User: How can a small helical protein grip a patch of loops rich in glycine, threonine and valine, with plenty of backbone but few charges to pair with? The target is the bacteriophage SPP1-type head-tail adaptor from an uncultured Caudovirales phage, and the binder is a 91-residue minibinder.

Target sequence: MAVSQSATITAANTFTTPIQIIGWYNVSISRPSGVVGTLGGTTATVQRSFDNGVTWLDLKQWIVTAEEYGFEPEGSLIRVGVKTAQYVLSVNVRIGHEGGMTK

Starting binder: SLEAMSDAELVRLARGGDREAFAALMQRLYRRNDEEIEELERTDPAIQRFDREALREFGGSGGVSEADDAEALEFLVRMDEELRRLLRARQ

Predicted complex (target, then binder):
Amino acid sequence: MAVSQSATITAANTFTTPIQIIGWYNVSISRPSGVVGTLGGTTATVQRSFDNGVTWLDLKQWIVTAEEYGFEPEGSLIRVGVKTAQYVLSVNVRIGHEGGMTK
Amino acid sequence: SLEAMSDAELVRLARGGDREAFAALMQRLYRRNDEEIEELERTDPAIQRFDREALREFGGSGGVSEADDAEALEFLVRMDEELRRLLRARQ
């Protein structure tokens, strides 16, 4: 069972493999270049699903590099990536459990 | 449709809130100038100020809300304008 999911996003409408999260999780959004600042025009989005990946709801989005935490009290599938129409250049993204739990 | 539009038309749409037009505009800039832009991002004080300002304005907990979306897009359009200015100055 995976503790985290990551990807280098190289196209629009592309997300990490979904991961089941209950409780705290972290999100990492960075640029392959190593620049800390804007995502070069790309917007990164964290989404949740309560119906096993059939529908996805936006939780948070970023236009800058970020290291952030979130909390899913009831449990949901979570993914991070780039929506249609929001890709300019590639970003590295990661979503993972905080505290080492996998459920 | 967006691929057929001029840069000026894309700028107008982006300033009006069209994120797809903004993405098309920036993709064109990067395709034409990717190495030069990467160098500017590492070395140019004006671009470094944009990156710091972006982190200050939009790097808070919770990311960019829907209410802040127009502000974020306007910021990114200003960044595009500055990149274009700097690239012209290097010619």
């Amino acid at each position: 069972m995976a503790v985290s999911q990551s990807a280098t996003i190289t196209a629009a409408n592309t997300f990490t493999t979904p991961i089941q999260i209950i409780g705290w999780y972290n999100v990492s959004i960075s640029r392959p270049s190593g620049v800390v600042g804007t995502l070069g025009g790309t917007t990164a989005t964290v989404q949740r699903s309560f119906d096993n990946g059939v529908t996805w709801l936006d939780l948070k989005q970023w236009i800058v590099t970020a290291e952030e935490y979130g909390f899913e009290p009831e449990g949901s599938l979570i993914r991070v990536g780039v929506k249609t129409a929001q890709y300019v250049l590639s970003v590295n993204v990661r979503i993972g459990h905080e505290g080492g739990m996998t459920k | 449709s967006l691929e057929a539009m001029s840069d000026a038309e894309l700028v107008r749409l982006a300033r009006g809130g069209d994120r797809e037009a903004f993405a098309a505009l920036m993709q064109r800039l990067y395709r034409r100038n990717d190495e030069e832009i990467e160098e500017l991002e590492r070395t140019d004080p004006a671009i470094q100020r944009f990156d710091r300002e972006a982190l200050r304005e939009f790097g808070g907990s919770g990311g960019v809300s829907e209410a802040d979306d127009a502000e974020a897009l306007e910021f990114l359009v200003r960044m595009d304008e500055e990149l274009r200015r700097l690239l012209r100055a290097r010619q």

Model: Such a surface calls for close packing and hydrogen bonds. All the complexes here are computer models, and every outcome is a prediction rather than a measurement. The starting binder, our first working design, lays helix 2 along target Ala85 to Leu89 and helix 4 against target Val36 to Thr38, Ile63 and Val64.

User: Does F22T+Y30M+L76W favour or disfavour binding?

Model: It strongly disfavours predicted binding. In the working design, Phe22 rests on target Gly41, Tyr30 on target Val88 and Leu89, and Leu76 on target Ile63. The variant has no reliable placement. Removing two aromatic rings while adding bulk elsewhere may spoil the fit.

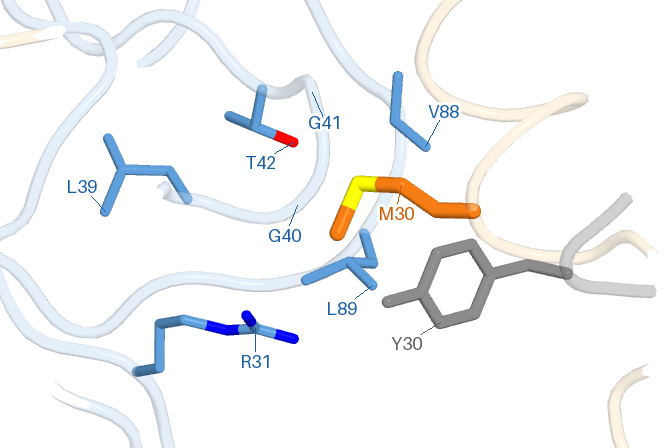
Y30M near target Gly40, Val88 and Leu89, with the old side chain gray, the new one orange and the target blue, as in all close-ups. Dashes in these pictures mark polar contacts in a single prediction; only those that persist from model to model count as bonds in the text.

User: How does Q27M+E41N+F58M stack up against the working design?

Model: Far behind in the predictions, with no trustworthy pose. Binder Gln27 hydrogen-bonds to the backbone of target Tyr87, Glu41 forms a salt bridge with target Arg31, and Phe58 leans on target Ile63. Methionine cannot replace that hydrogen bond, nor asparagine that charge, so either loss could contribute.

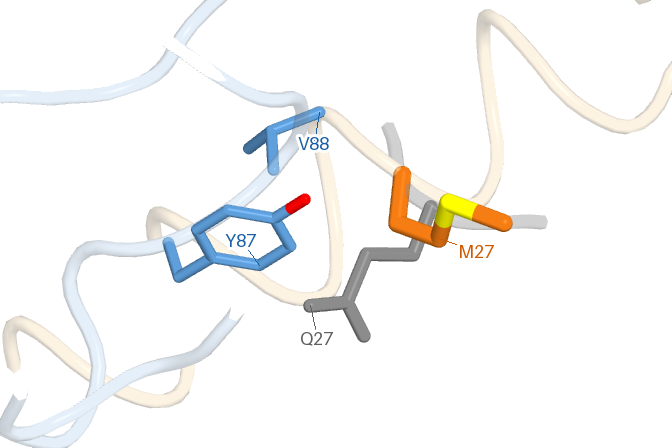
Q27M beside target Tyr87 and Val88.

User: Is E20P likely to harm binding?

Model: No, it is predicted to be about neutral. Proline touches target Ala85 just as glutamate does, suggesting that this contact needs no charge. The working design keeps Glu20.

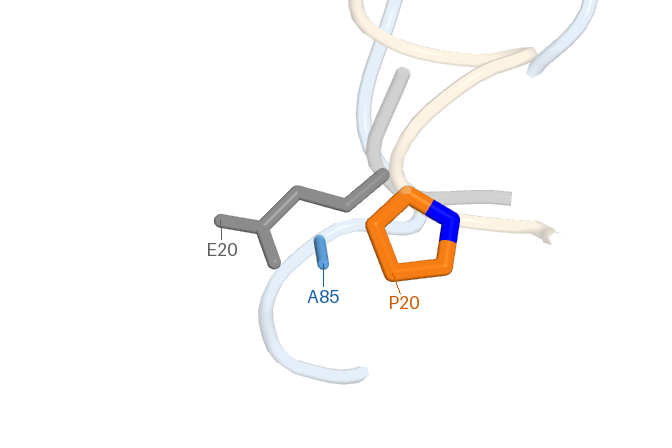
E20P beside target Ala85.

User: How does M26W+D51N+G59Y compare in affinity?

Model: Its predicted affinity falls far short. Binder Met26 sits against target Val88, Asp51 hydrogen-bonds to the backbone and side chain of target Thr38, and Gly59 grazes target Val64. No dependable complex emerges. Two large new rings may crowd the interface, though the asparagine could also matter.

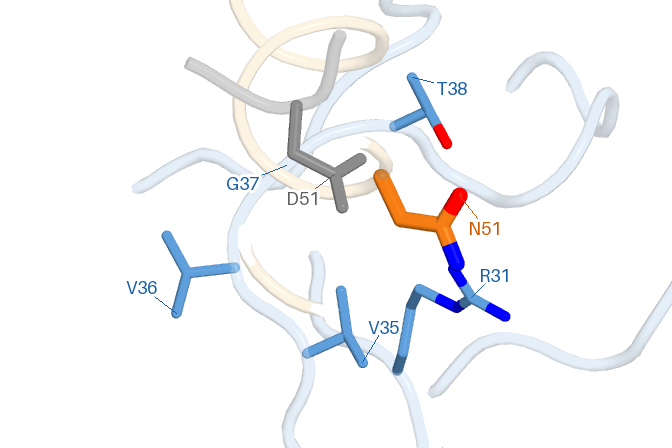
D51N near target Gly37 and Thr38.

User: F22T+M26F+L55W: keep or toss?

Model: Toss; predicted binding worsens sharply and the pose becomes uncertain. Binder Phe22 and Met26 meet target Gly41 and Val88, while Leu55 nestles against target Val36, Gly37 and Val64. Reshaping all three probably disrupts the packing. F22T has now appeared in two poor variants, but never alone.

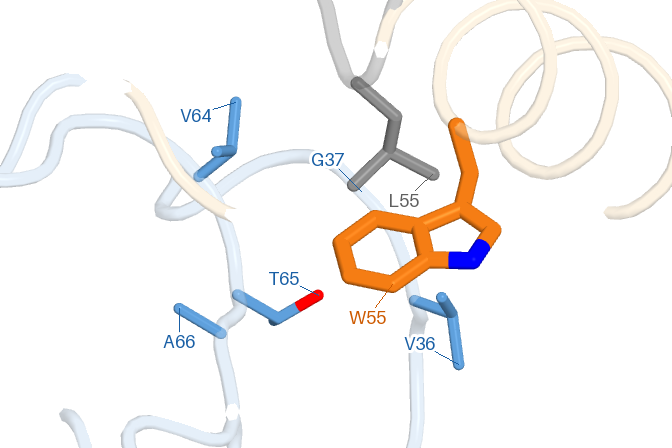
L55W near target Val36, Gly37 and Val64.

User: Does R19K+E41K+G62Q favour binding?

Model: It heavily disfavours it in the models, which settle on no convincing pose. Binder Arg19 hydrogen-bonds to target Thr43, and Gly62 only brushes the target. Lysine at binder position 41 would turn the salt bridge with target Arg31 into repulsion, a plausible but unseparated cause.

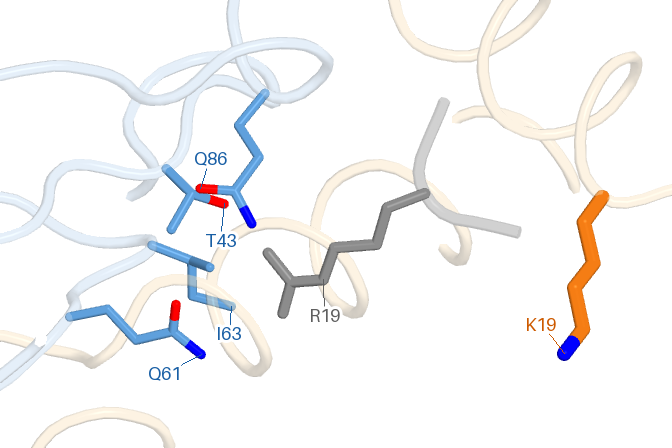
R19K near target Thr43, Ile63 and Gln86.

User: Where does G16A+Q27R+D51Q stand against the working design?

Model: Ahead in predicted binding, so it becomes the working design. Binder Arg27 preserves the hydrogen bond to the target Tyr87 backbone and the contact with target Val88. The longer Gln51 retains both hydrogen bonds to target Thr38 and now packs against it too. Ala16 makes no lasting contact but may steady helix 1.

Elsewhere, binder Arg19, Ala23 and Leu76 gain packing on target Thr43, Gln86 and Thr38, respectively, while binder Val64, Ala72 and Met79 lose some. No single substitution can take the credit.

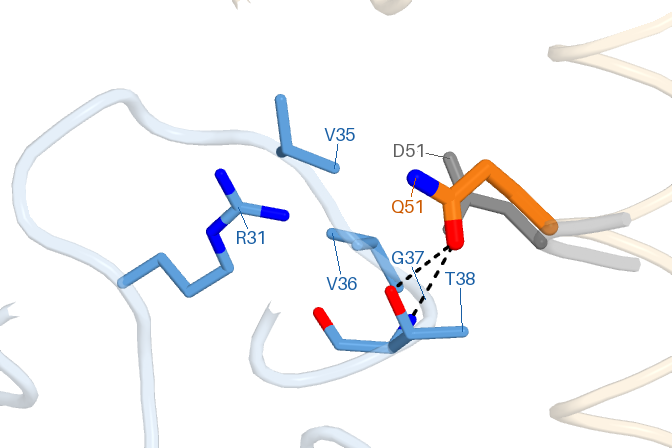
D51Q beside target Gly37 and Thr38.

User: Is G60R+S61W+A72V likely to be harmful?

Model: Yes, it is predicted to be very harmful. Binder Ser61 has a backbone hydrogen bond with target Glu68, and Gly60 and Ala72 touch the target lightly. None of the replacements holds a contact. The binder shifts, and its Gln51 loses both hydrogen bonds to target Thr38. Bulky residues may distort this glycine-rich binder loop.

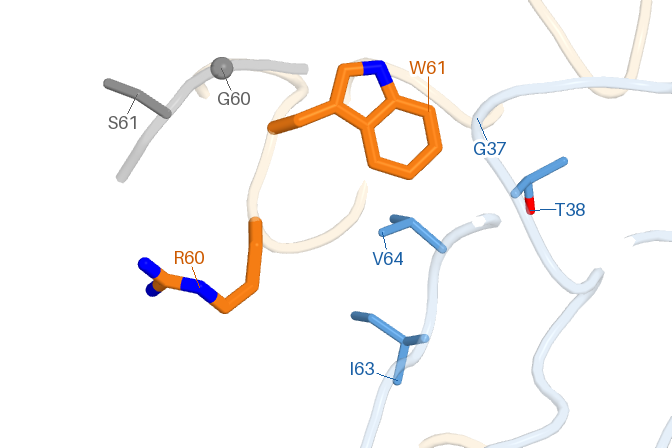
S61W and G60R, with target Gly37, Thr38, Ile63 and Val64.

User: How does the affinity of R27T+Y30I+E41R compare?

Model: It is expected to be far weaker, and no credible pose appears. Binder Thr27 is probably too short to reach the target Tyr87 backbone, Ile30 lacks the ring that covers target Val88 and Leu89, and Arg41 would face a like charge in target Arg31.

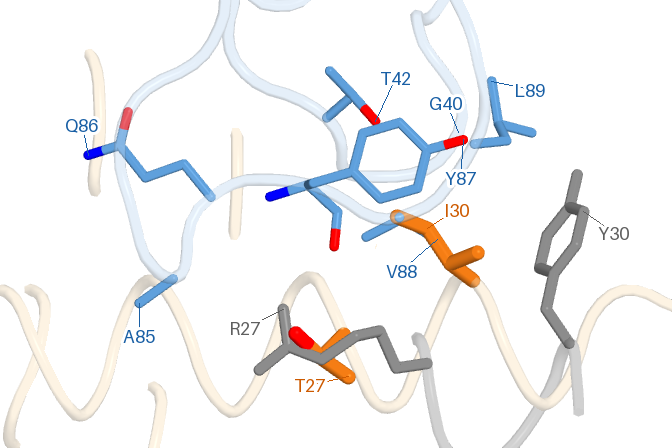
Y30I and R27T near target Tyr87, Val88 and Leu89.

User: Keep or toss R27H+A54Q+L55I?

Model: Toss; computed binding drops steeply, leaving the placement unresolved. Histidine may not reach the target Tyr87 backbone as binder Arg27 does. Glutamine adds bulk where Ala54 skims target Thr38 and Val64, and isoleucine moves the branch of Leu55 closer to the helix. Any of these could be responsible.

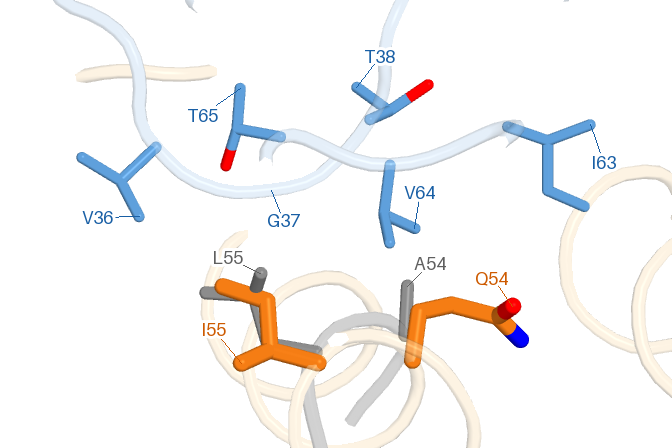
L55I and A54Q near target Gly37, Thr38 and Val64.

User: Does E53R help or hinder binding?

Model: It helps predicted binding and joins the working design. Neither glutamate nor arginine here contacts the target steadily, yet the pose moves. Binder Arg19 and Phe22 gain packing on target Ile63, and Tyr30 gains a hydrogen bond to the target Gly40 backbone.

Binder Gln51 gives up its contact with target Gly37 and its hydrogen bonds to target Thr38, so those appear dispensable in this pose. The charge reversal presumably acts indirectly; the contacts do not show how.

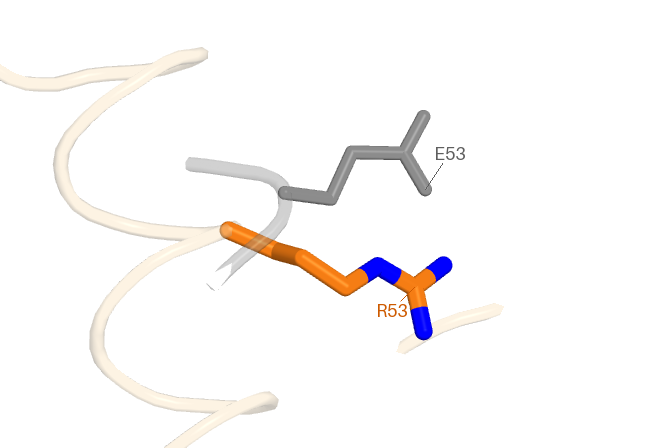
E53R, with no target residue close enough to draw.

User: How does E20K+S61P+D80E stack up?

Model: It comes out ahead in the predictions and becomes the working design. Binder Lys20 rests on target Ala85 as glutamate did, and positions 61 and 80 have no steady contact before or after. Proline might stiffen the loop, but the contacts leave the gain unexplained.

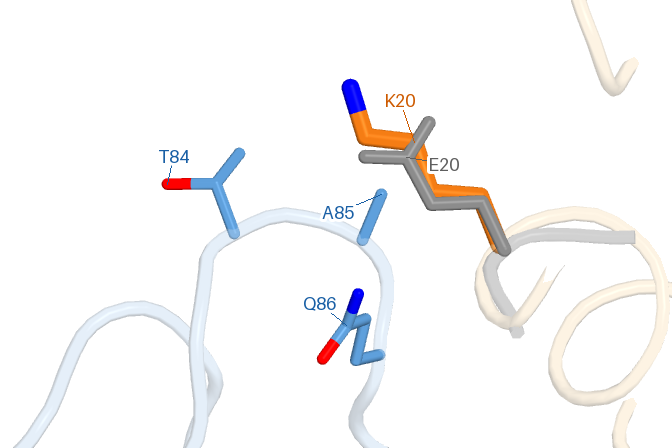
E20K near target Thr84, Ala85 and Gln86.

User: Is A23M+R27Q+I37K likely to hurt?

Model: Yes, badly, according to the models. Binder Met23 adds target Val88 to alanine's contact with target Gln86, and Gln27 still bonds to the target Tyr87 backbone. Lys37 loses isoleucine's faint touch on target Leu89. The binder adopts a different pose, perhaps pushed by the larger methionine. An extra contact need not mean a better fit.

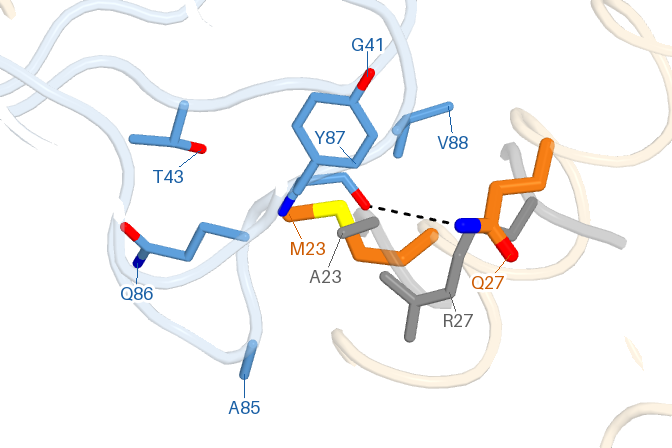
A23M and R27Q near target Gln86, Tyr87 and Val88.

User: How does R27G compare with the working design in affinity?

Model: It falls well short, with a much weaker predicted interaction and no reliable pose. Glycine removes the side chain that bonds to the target Tyr87 backbone and lies across target Val88, and it may also loosen helix 2. As a lone substitution, it shows that this position matters in its own right.

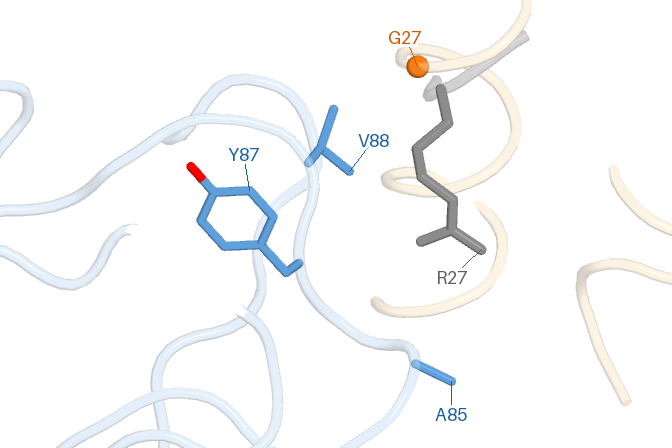
R27G near target Tyr87 and Val88.

User: L55V: keep or toss?

Model: Toss; predicted binding worsens, though less than with R27G. In the working design, Leu55 spans target Thr38, Ile63 and Val64. Valine meets target Val36 and Gly37 instead. It is still hydrophobic, so the cost probably reflects its shorter reach and different branching.

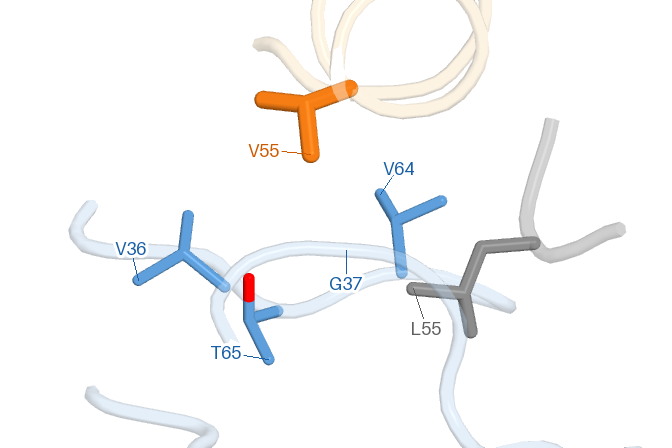
L55V near target Val36, Gly37 and Val64.

User: Does R42I favour or disfavour binding?

Model: It greatly disfavours modelled binding, and the pose is no longer dependable. Binder Arg42 lies against target Ser33. A long, flexible, charged side chain may suit this polar loop better than a branched hydrocarbon, although that modest contact hardly explains so large a loss.

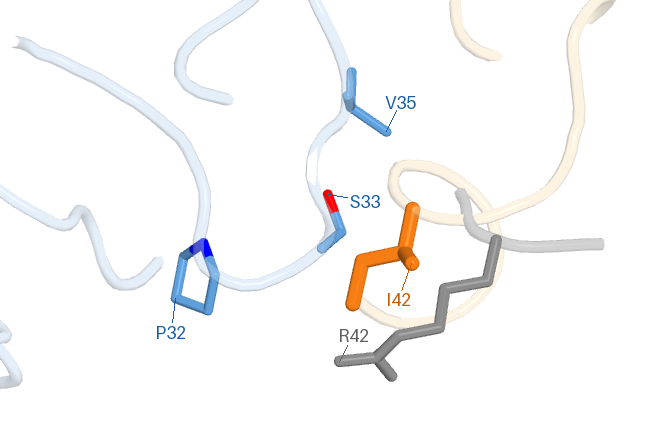
R42I near target Pro32, Ser33 and Val35.

User: Where does R19Q+K20E+L55Y land?

Model: Far behind in predicted binding. Binder Arg19 packs against target Thr43, Ile63 and Gln86, which glutamine merely grazes. Glu20 still touches target Ala85. Tyr55 keeps target Val64 but trades target Thr38 and Ile63 for target Val36.

The pose shifts, and binder Phe22 also leaves target Ile63. Gains, including a salt bridge from binder Asp34 to target Arg31, do not compensate. Uncovering target Ile63 is a plausible cause.

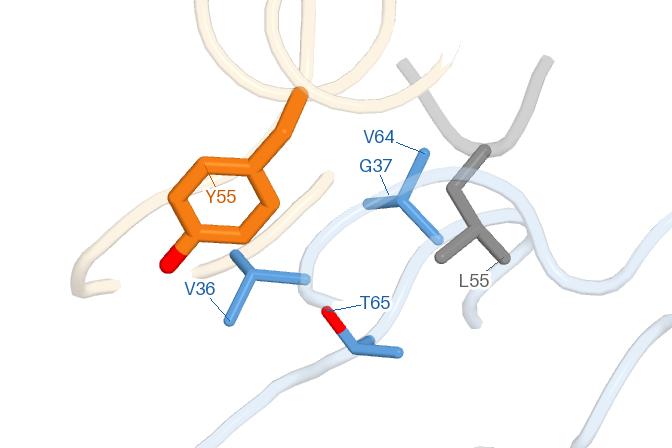
L55Y near target Val36, Gly37 and Val64.

User: Is R27H+I37L+R52E likely to be harmful?

Model: Yes, the predicted harm is severe, with no convincing complex. Binder Ile37 only brushes target Leu89, and Arg52 has no steady contact. Losing Arg27's hold on target Tyr87 and Val88 is the natural suspect, although the other substitutions may contribute.

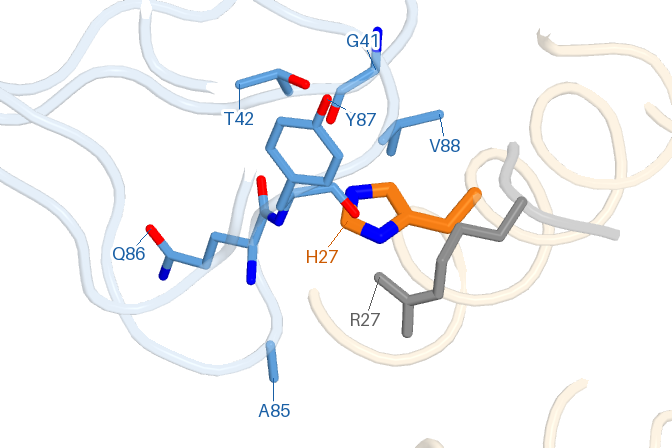
R27H near target Gln86, Tyr87 and Val88.

User: Which design is best overall?

Model: The working design carrying G16A+E20K+Q27R+D51Q+E53R+S61P+D80E. It is predicted to bind far better than the starting binder, with a confidently modelled interface.

Its sequence: SLEAMSDAELVRLARAGDRKAFAALMRRLYRRNDEEIEELERTDPAIQRFQRRALREFGGPGGVSEADDAEALEFLVRMEEELRRLLRARQ

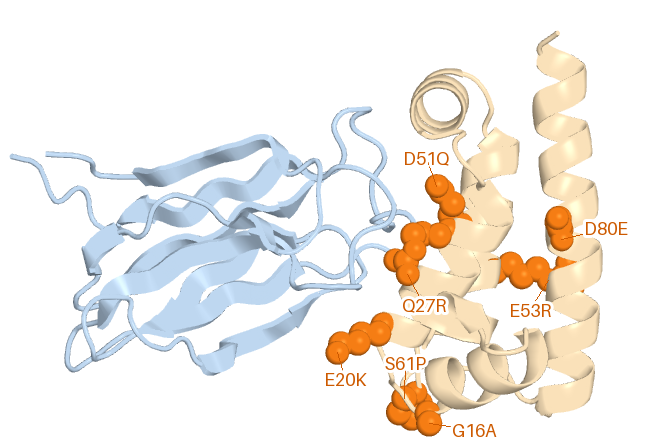
The whole final complex, with the target pale blue, the binder pale orange and the side chains that differ from the start as orange spheres.

User: What does this target want from a binder?

Model: The predictions favour long side chains that lie across its loops and bond to exposed backbone. On binder helix 2, position 27 suits arginine, which reaches the target Tyr87 backbone over target Val88; glutamine makes the same contacts. Binder Tyr30 covers target Val88 and Leu89 while bonding to the target Gly40 backbone. Binder Phe22 and Met26 cover target Gly41, and Arg19 joins Phe22 on target Ile63. Position 20 appears tolerant.

On binder helix 3, the models favour a carboxylate at 41 facing target Arg31, and arginine at 42 against target Ser33. On helix 4, they favour leucine at 55 for target Thr38, Ile63 and Val64, with Gln51 alongside, and arginine over glutamate at 53, away from the contacts.

The clearest things to avoid, each tested alone, are glycine at binder position 27, isoleucine at 42 and valine at 55. Combined substitutions also argue, less directly, against a positive charge at 41, removing the rings at 22 and 30, and adding bulk at 23, 26 or 55.